The target is a TnsA endonuclease N-terminal domain-containing protein from Rhodobacterales.

Target sequence: MKMDRKSHPVARNVQKRGQLKKAHYTSAGGAHLMQLESRLEASGAIAMGLDPRVRSLRSQPMTFDLATGRNYHSVDALQQAERLYGFRAVKYTPDFEVHLGNSKVLVEVKHRELITLNPKILSYPEILARYGYRLIIIDDLLLGENYVQNYGS

Starting minibinder sequence: PESVLERLEEAERKFGRVIGEIIRALVEAMDGGRGLSREEVRKFRRELRESMREVMKYLREYEREQRQ

Computed backbone of the complex, before any changes:
């Protein structure tokens, strides 16, 4: 069965998020990269939703405060907690949560040039691992030397 | 006859299959206390790049058609 990407709820949410990212980035080159990232996120979500090995898929499944490891159901929920309890979080929302076999995996799909603009994202898999979460960052150079060192024997 | 949208959707399906294979392989390797071989890494990297280029190609063509 082929999915109509325009009507798929996960794909529409990812596309809207990419349009919001474009609004925060004013360079013409940066706007193109934000559009690419949102399309790649949508493509990944659609394909993973169609994979029979995937038991469940959620887009933007939660928002972490990376300083504490607490997570909230949305960035708005975390912002409400910041106001109520008077703290300031280091916020991160992964693109997807995928339930594959007996594992839940958090996934970020990102073009490497956008990683250059926010290089601290490369530390997030290690940070989240300390809190018991598995994050995989997929970029167009996905399996460079860092992946071989970190996952090779 | 395939439209640009149909070609884009096909390229996106190919990209998604590559992503799914990479995630599965990484999860299995991590669960087994091991990593991917260098050959697996080179294969996935090549497939990811090729599929990403295809998506970009047809996305640009699709966007060009929408402006007309």
């Amino acid at each position: 069965m082929k999915m109509d990407r325009k009507s798929h709820p996960v794909a529409r949410n990812v596309q809207k998020r990419g349009q919001l990212k474009k609004a925060h980035y004013t360079s013409a080159g940066g706007a193109h990269l934000m559009q690419l990232e949102s399309r790649l996120e949508a493509s990944g979500a659609i394909a993973m939703g169609l994979d029979p090995r995937v038991r469940s898929l959620r887009s933007q499944p939660m928002t972490f405060d990376l300083a504490t490891g607490r997570n909230y159901h949305s960035v708005d929920a975390l912002q409400q907690a910041e106001r109520l309890y008077g703290f300031r979080a280091v916020k991160y929302t992964p693109d997807f949560e995928v339930h594959l076999g007996n594992s839940k995996v958090l996934v970020e799909v990102k073009h490497r040039e956008l990683i250059t603009l926010n290089p601290k994202i490369l530390s997030y898999p290690e940070i989240l691992a300390r809190y018991g979460y598995r994050l995989i960052i997929i970029d167009d150079l996905l399996l460079g030397e860092n992946y071989v060192q970190n996952y090779g024997s | 006859p395939e439209s640009v949208l149909e070609r884009l959707e096909e390229a996106e399906r190919k990209f998604g299959r590559v992503i799914g294979e990479i995630i599965r392989a990484l999860v299995e390797a991590m669960d087994g206390g091991r990593g991917l071989s260098r050959e697996e890494v080179r294969k996935f990297r090549r497939e990811l790049r090729e599929s990403m280029r295809e998506v970009m190609k047809y996305l640009r063509e699709y966007e060009r058609e929408q402006r007309q």

Structures and outcomes alike are computed, not measured: each change in binding reflects how a prediction model rates that variant's interface.

Trial 1 mutates the binder's Glu9 to Trp, Glu12 to Asp, Leu26 to Gly and Gly35 to Phe, which is expected to reduce affinity. Neither the starting design nor the variant docks reliably, so contacts cannot explain the difference. The starting design remains the reference, the design on which the next mutations are made and judged.

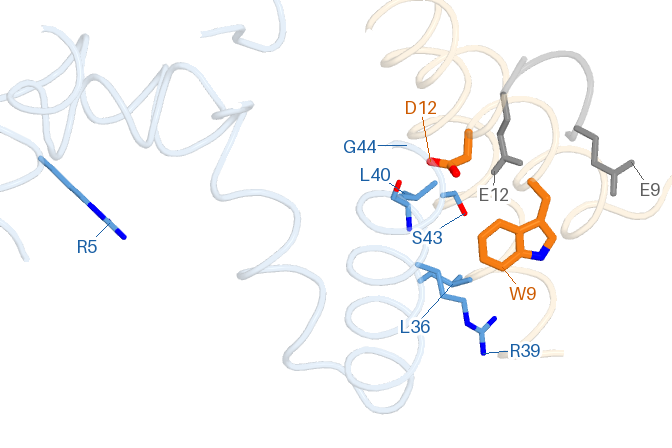
Glu12 to Asp and Glu9 to Trp near target Arg5, Arg39 and Leu40, with old side chains gray, new ones orange and target residues blue. Here and below, any dashes link polar atoms that lie close in one sampled model; the text goes by what most predictions agree on, which may be fewer bonds.

Trial 2 changes Phe15 to Tyr in the first helix and Arg34 to Val in the loop. Affinity is expected to fall. The binder's placement is still too uncertain to suggest a cause, and both mutations are dropped.

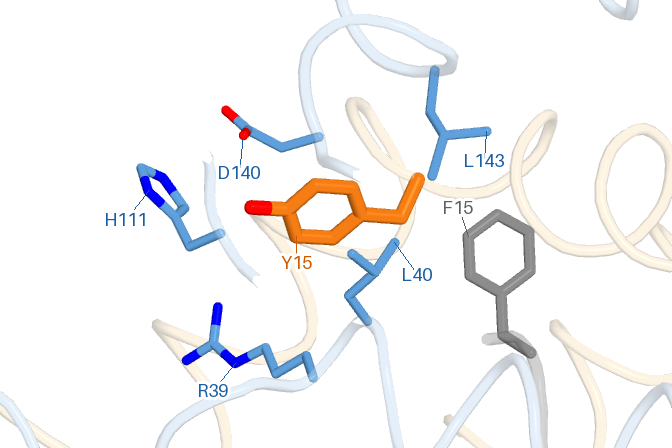
Phe15 to Tyr near target Arg39, Leu40 and His111, with the old binder laid onto the new pose.

In trial 3, Met30 to Gly and Gly35 to Arg are expected to enhance affinity. A credible binding pose now emerges. Arg35, in the binder's loop, lies against target Val148, while Gly30, in the first helix, grazes target Arg134. Removing the methionine may let the helix settle closer, though the two effects cannot be separated. This variant becomes the reference.

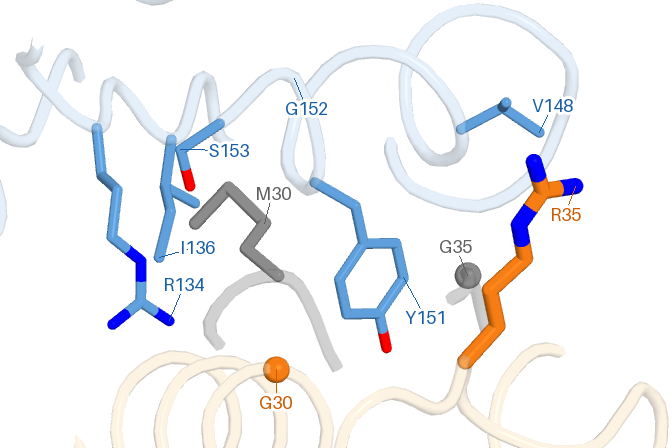
Gly35 to Arg and Met30 to Gly beside target Arg134, Ile136 and Val148.

Phe15 to Val and Val41 to His, in trial 4, are expected to reduce affinity sharply. In the reference, Phe15 rests on target Leu40, and Val41, in the second helix, meets target Leu143 and Tyr147. Shrinking one hydrophobic side chain and making the other polar probably weakens these contacts. The pose becomes uncertain, and the reference stands.

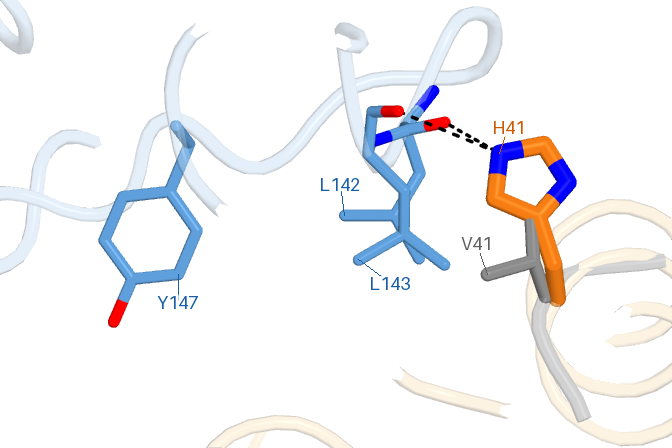
Val41 to His near target Leu142, Leu143 and Tyr147.

Trial 5 combines Arg24 to His, Arg35 to Val, Leu36 to Ile and Tyr62 to Ser, with a large expected loss of affinity. Arg24 forms a salt bridge with target Asp51 that histidine is unlikely to preserve, and Arg35 supplies the contact with target Val148. Leu36 and Tyr62 have little or no contact to lose. The variant cannot be placed reliably, no single cause stands out, and it is discarded.

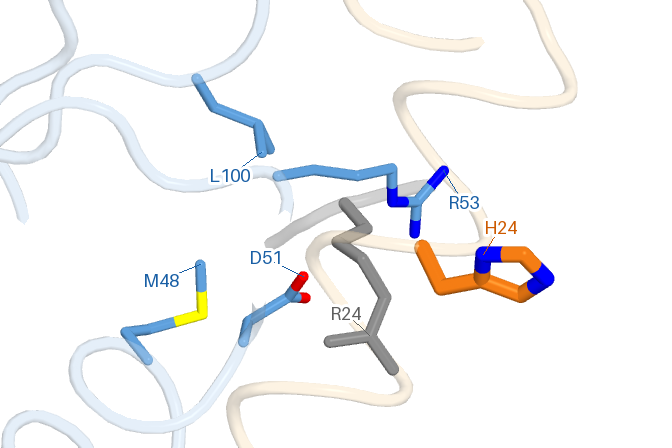
Arg24 to His near target Asp51, Arg53 and Leu100, with the variant laid onto the earlier pose.

Trial 6 introduces Arg24 to Val and Leu26 to Trp, which are expected to enhance affinity. Val24 gives up the salt bridge but still touches target Arg53 and Leu100, without bringing a positive charge near Arg53. Leu26 reached target Ile136 and Tyr147; the broad tryptophan ring covers Val105, Arg134, Leu135, Ile136 and Val148, and hydrogen bonds to Asn150. Less repulsion and wider coverage of the target's strands may both help. Both mutations enter the reference.

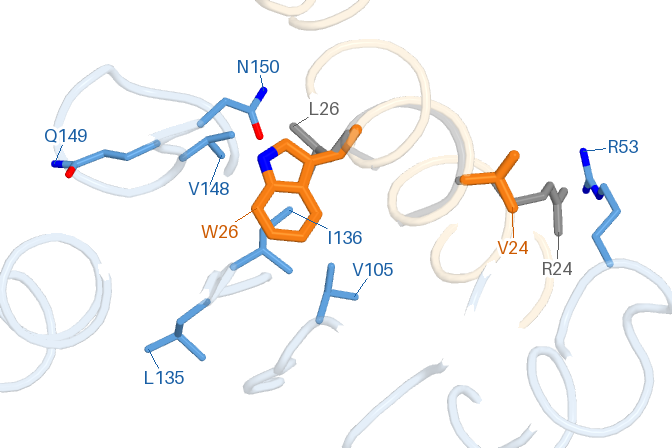
Leu26 to Trp and Arg24 to Val among target Arg53, Val105, Ile136 and Asn150.

A steep drop in affinity is expected from trial 7, Ile19 to Val with Val27 to Gly. In the reference, Ile19 contacts target Gly44 and Ile138, and Val27 sits against target Leu100 and Val105. Glycine removes that second contact and tends to destabilize helices, making it the likelier reason the pose is lost. Neither mutation is kept.

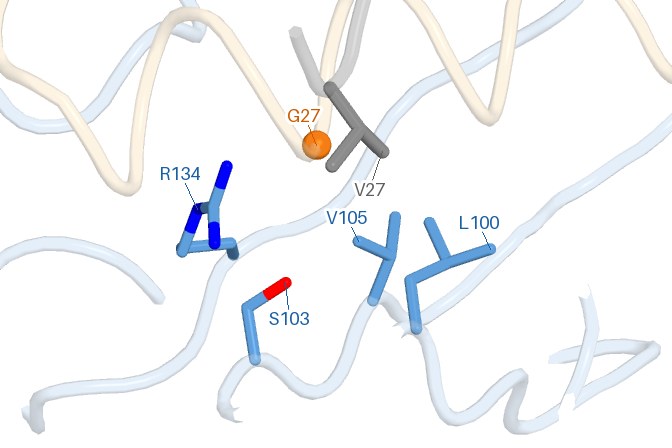
Val27 to Gly near target Leu100, Ser103 and Val105.

Trial 8 changes Asp31 to Glu and Met56 to Asp, and is expected to enhance affinity greatly. Asp31 paired with target Arg134 and hydrogen bonded to Ser103. The longer glutamate leaves Arg134, keeps the Ser103 bond and reaches the backbone of Asn102 and Ser103. On the second helix, Asp56 retains methionine's contact with target Leu36, loses His111 and hydrogen bonds to His32, which the binder's Glu63 now also lies against. These polar anchors plausibly outweigh the losses, which include Trp26's bond to target Asn150. The variant becomes the reference.

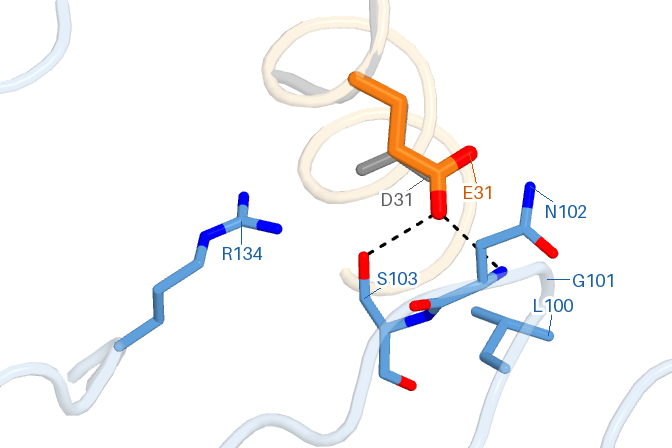
Asp31 to Glu beside target Asn102, Ser103 and Arg134.

In trial 9, Gly20 to Ser and Ile22 to Thr are expected to leave affinity essentially unchanged. Ser20 adds a hydrogen bond to target Asp51, and position 22 shifts from target Leu142 to Leu143. However, the binder's Ile23 loses contact with target Phe96 and Ile138, so gains and losses may cancel. The reference is retained.

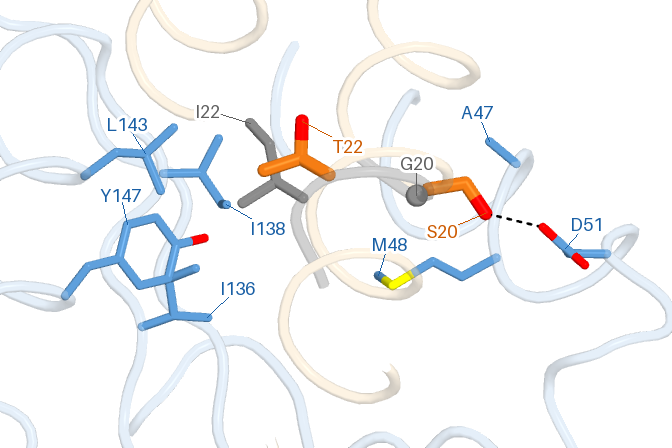
Ile22 to Thr and Gly20 to Ser near target Met48, Asp51 and Leu143.

Trial 10 makes Leu8 to Tyr, Val27 to Ile and Glu63 to Asp. The expected reduction in affinity is large. Leu8 only brushes target Arg39, but isoleucine could crowd Val27's site at target Leu100 and Val105, and the shorter aspartate may miss Glu63's hydrogen bond to target His32. With no dependable pose these remain guesses, and the variant is set aside.

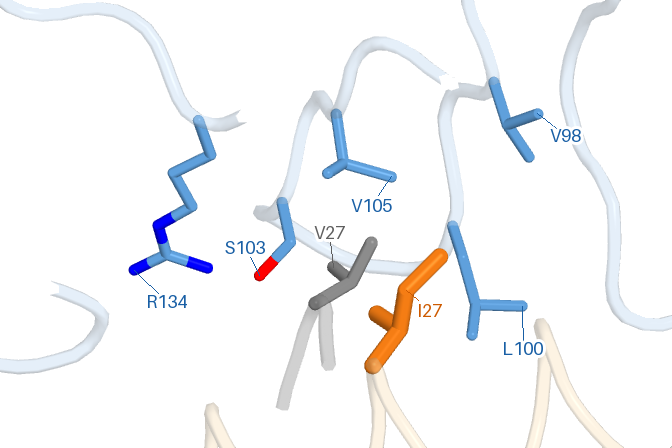
Val27 to Ile near target Val98, Leu100 and Val105.

Glu12 to Arg and Leu48 to Met, in trial 11, are expected to reduce affinity markedly. Glu12 forms a salt bridge with target Arg39, so reversing its charge probably turns attraction into repulsion. The more flexible methionine may also disturb Leu48's fit against target Ile138 and Leu142. Docking becomes unreliable, and both mutations are dropped.

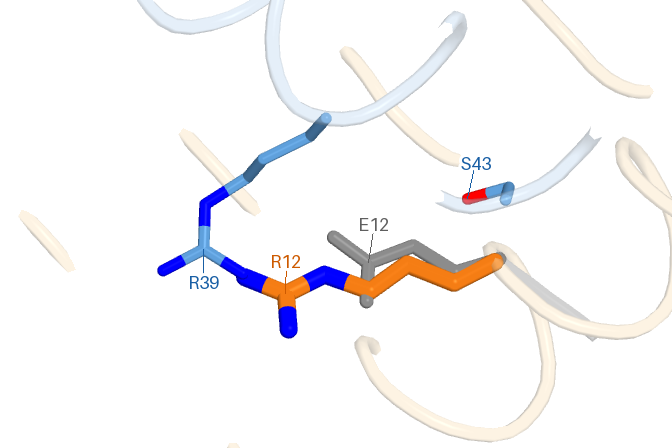
Glu12 to Arg near target Arg39 and Ser43, with the variant laid onto the earlier pose.

Trial 12 brings Ile19 to Val, Arg34 to Glu and Lys57 to Arg, and is expected to enhance affinity. Val19 keeps isoleucine's contacts with target Gly44 and Ile138, which supports suspecting Gly27 in trial 7. Neither Glu34 nor Arg57 touches the target consistently, so the mutated residues' contacts do not explain the gain. Elsewhere, Glu12 picks up a salt bridge with target Arg5, and Met52 reaches target Asp140. All three mutations are carried forward.

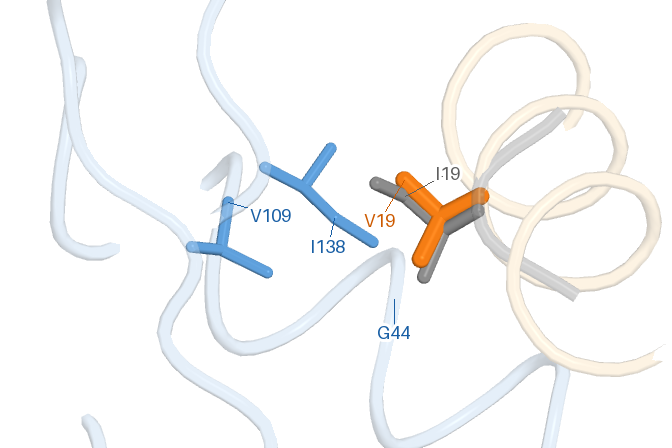
Ile19 to Val beside target Gly44, Val109 and Ile138.

For trial 13, Glu34 to Asp and Arg45 to Leu, the expectation is a large reduction in affinity. Position 34 makes no lasting contact with either side chain. Arg45, however, hydrogen bonds to the backbone of target Leu141, which a leucine side chain cannot do; Leu45 merely skims target Leu143. That lost bond is the likelier cause, and the binder's Ile23 and Trp26 also shed contacts. The reference stands.

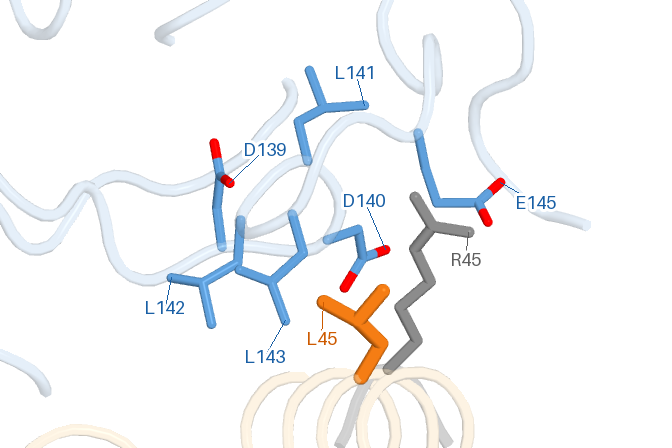
Arg45 to Leu near target Asp140, Leu141 and Leu143.

Trial 14 combines Phe15 to Tyr, Val24 to Trp, Trp26 to Gln and Asp56 to Leu, and is expected to reduce affinity substantially. Tyrosine brings a hydroxyl toward hydrophobic target Leu40 and Val109, and tryptophan adds bulk near target Arg53 and Leu100. Glutamine lacks Trp26's broad ring, and leucine cannot replace Asp56's bond to target His32. Any of these could cost the binder its pose, and none is kept.

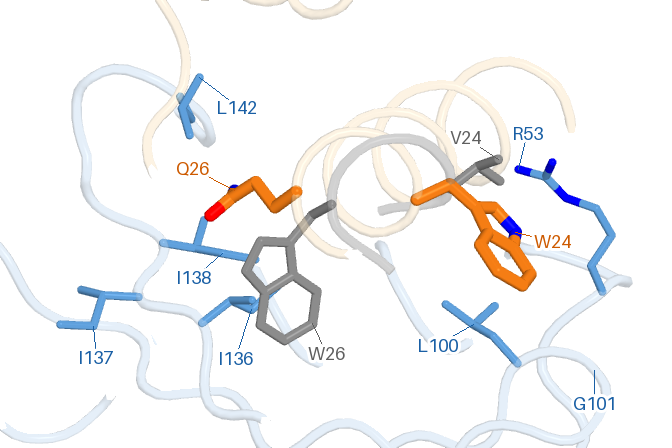
Trp26 to Gln and Val24 to Trp near target Arg53, Leu100 and Ile136.

Trial 15 makes Gly20 to Ser, Ile22 to Thr, Ile23 to Val and Val41 to Ala. Together they are expected to enhance affinity. Ser20 contacts target Ala47 and Met48 and hydrogen bonds to Asp51, while Thr22 fits against target Ile138 and Leu143. Val23 gives up target Phe96 but holds Met48, Val107 and Ile138; Ala41 only grazes target Leu143. The binder's Glu21 also gains a salt bridge with target Arg53. Because Ser20 and Thr22 were neutral in trial 9, their benefit may depend on the smaller residues at 23 and 41, or on the mutations from trial 12. This variant becomes the reference.

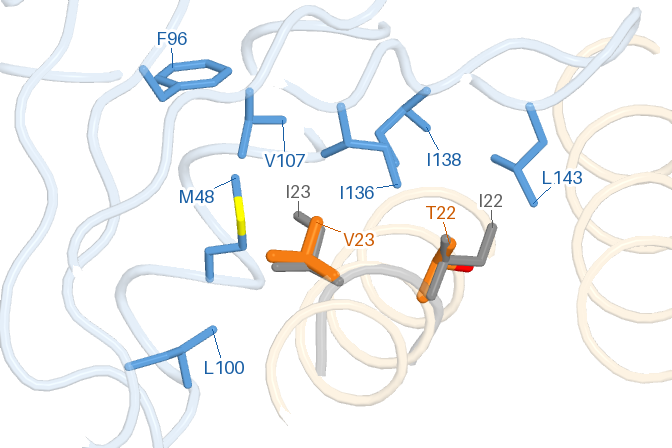
Ile23 to Val and Ile22 to Thr among target Met48, Val107, Ile138 and Leu143.

In trial 16, Arg17 to Tyr and Trp26 to His are expected to reduce affinity severely. Arg17 has only a glancing contact with target Ala47, whereas Trp26 spans target Val105 and Arg134 through Ile136. Histidine's smaller, more polar ring probably cannot cover this surface. The pose becomes uncertain, and the variant is discarded.

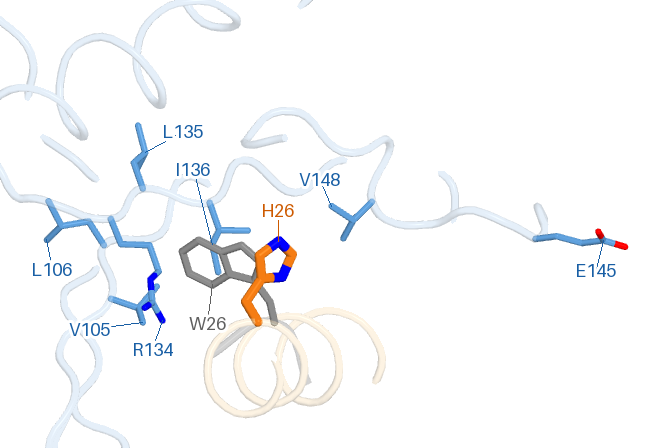
Trp26 to His near target Val105, Arg134 and Ile136.

Trial 17 changes Glu12 to Trp, Trp26 to Thr, Gly30 to Asp and Met52 to Asn, with affinity expected to fall sharply. Trp12 hydrogen bonds to target Arg39's backbone but forfeits the salt bridges with Arg5 and Arg39. Thr26 touches only target Ile136, and Asn52 loosens methionine's contacts with target Leu40, Asp139 and Asp140. Glu31 also loses its bonds to the target backbone. A new salt bridge from Asp30 to target Arg134 apparently cannot compensate, and the reference stands.

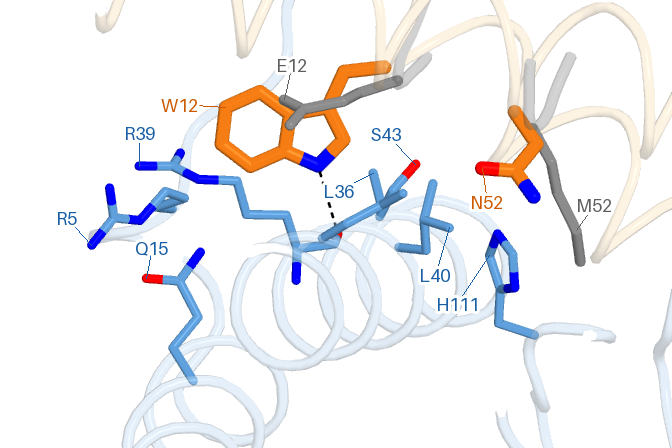
Glu12 to Trp and Met52 to Asn near target Arg5, Arg39 and Leu40.

The best design comes from trial 15. It has a confidently modelled interface and is expected to bind far more strongly than the starting design.

Final sequence: PESVLERLEEAERKFGRVVSETVVAWVEAGEGGERLSREEARKFRRELRESMREVDRYLREYEREQRQ

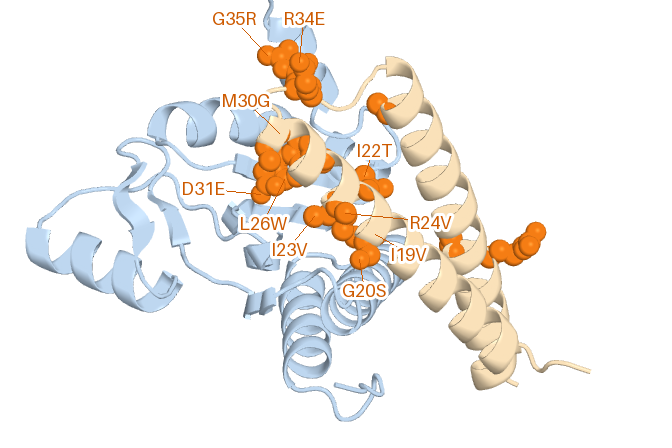
The final complex, with the target pale blue, the binder pale orange and side chains that differ from the start as orange spheres.

Against this target, the predictions favor a largely hydrophobic first helix: Phe15 against target Leu40 and Val109, compact valines at 19, 23, 24 and 27, and a large aromatic ring at 26 over target Val105 and Arg134 through Ile136. On the second helix, Leu48, Met52, Val55 and Leu59 extend the hydrophobic contact to target Ile138, Leu40 and Leu36.

Around this core, they favor acidic residues at 12 for target Arg5 and Arg39, at 21 for Arg53, at 31 for the Asn102–Ser103 loop, and at 56 and 63 for His32. Ser20 suits target Asp51, Arg35 lies along target Val148, and Arg45 meets the target's Asp140–Leu141 loop. The changes to avoid appear to be shrinking Trp26, replacing Phe15 or Val27, removing or reversing the charge at 12, and making position 45 hydrophobic, although each was tried only alongside other mutations.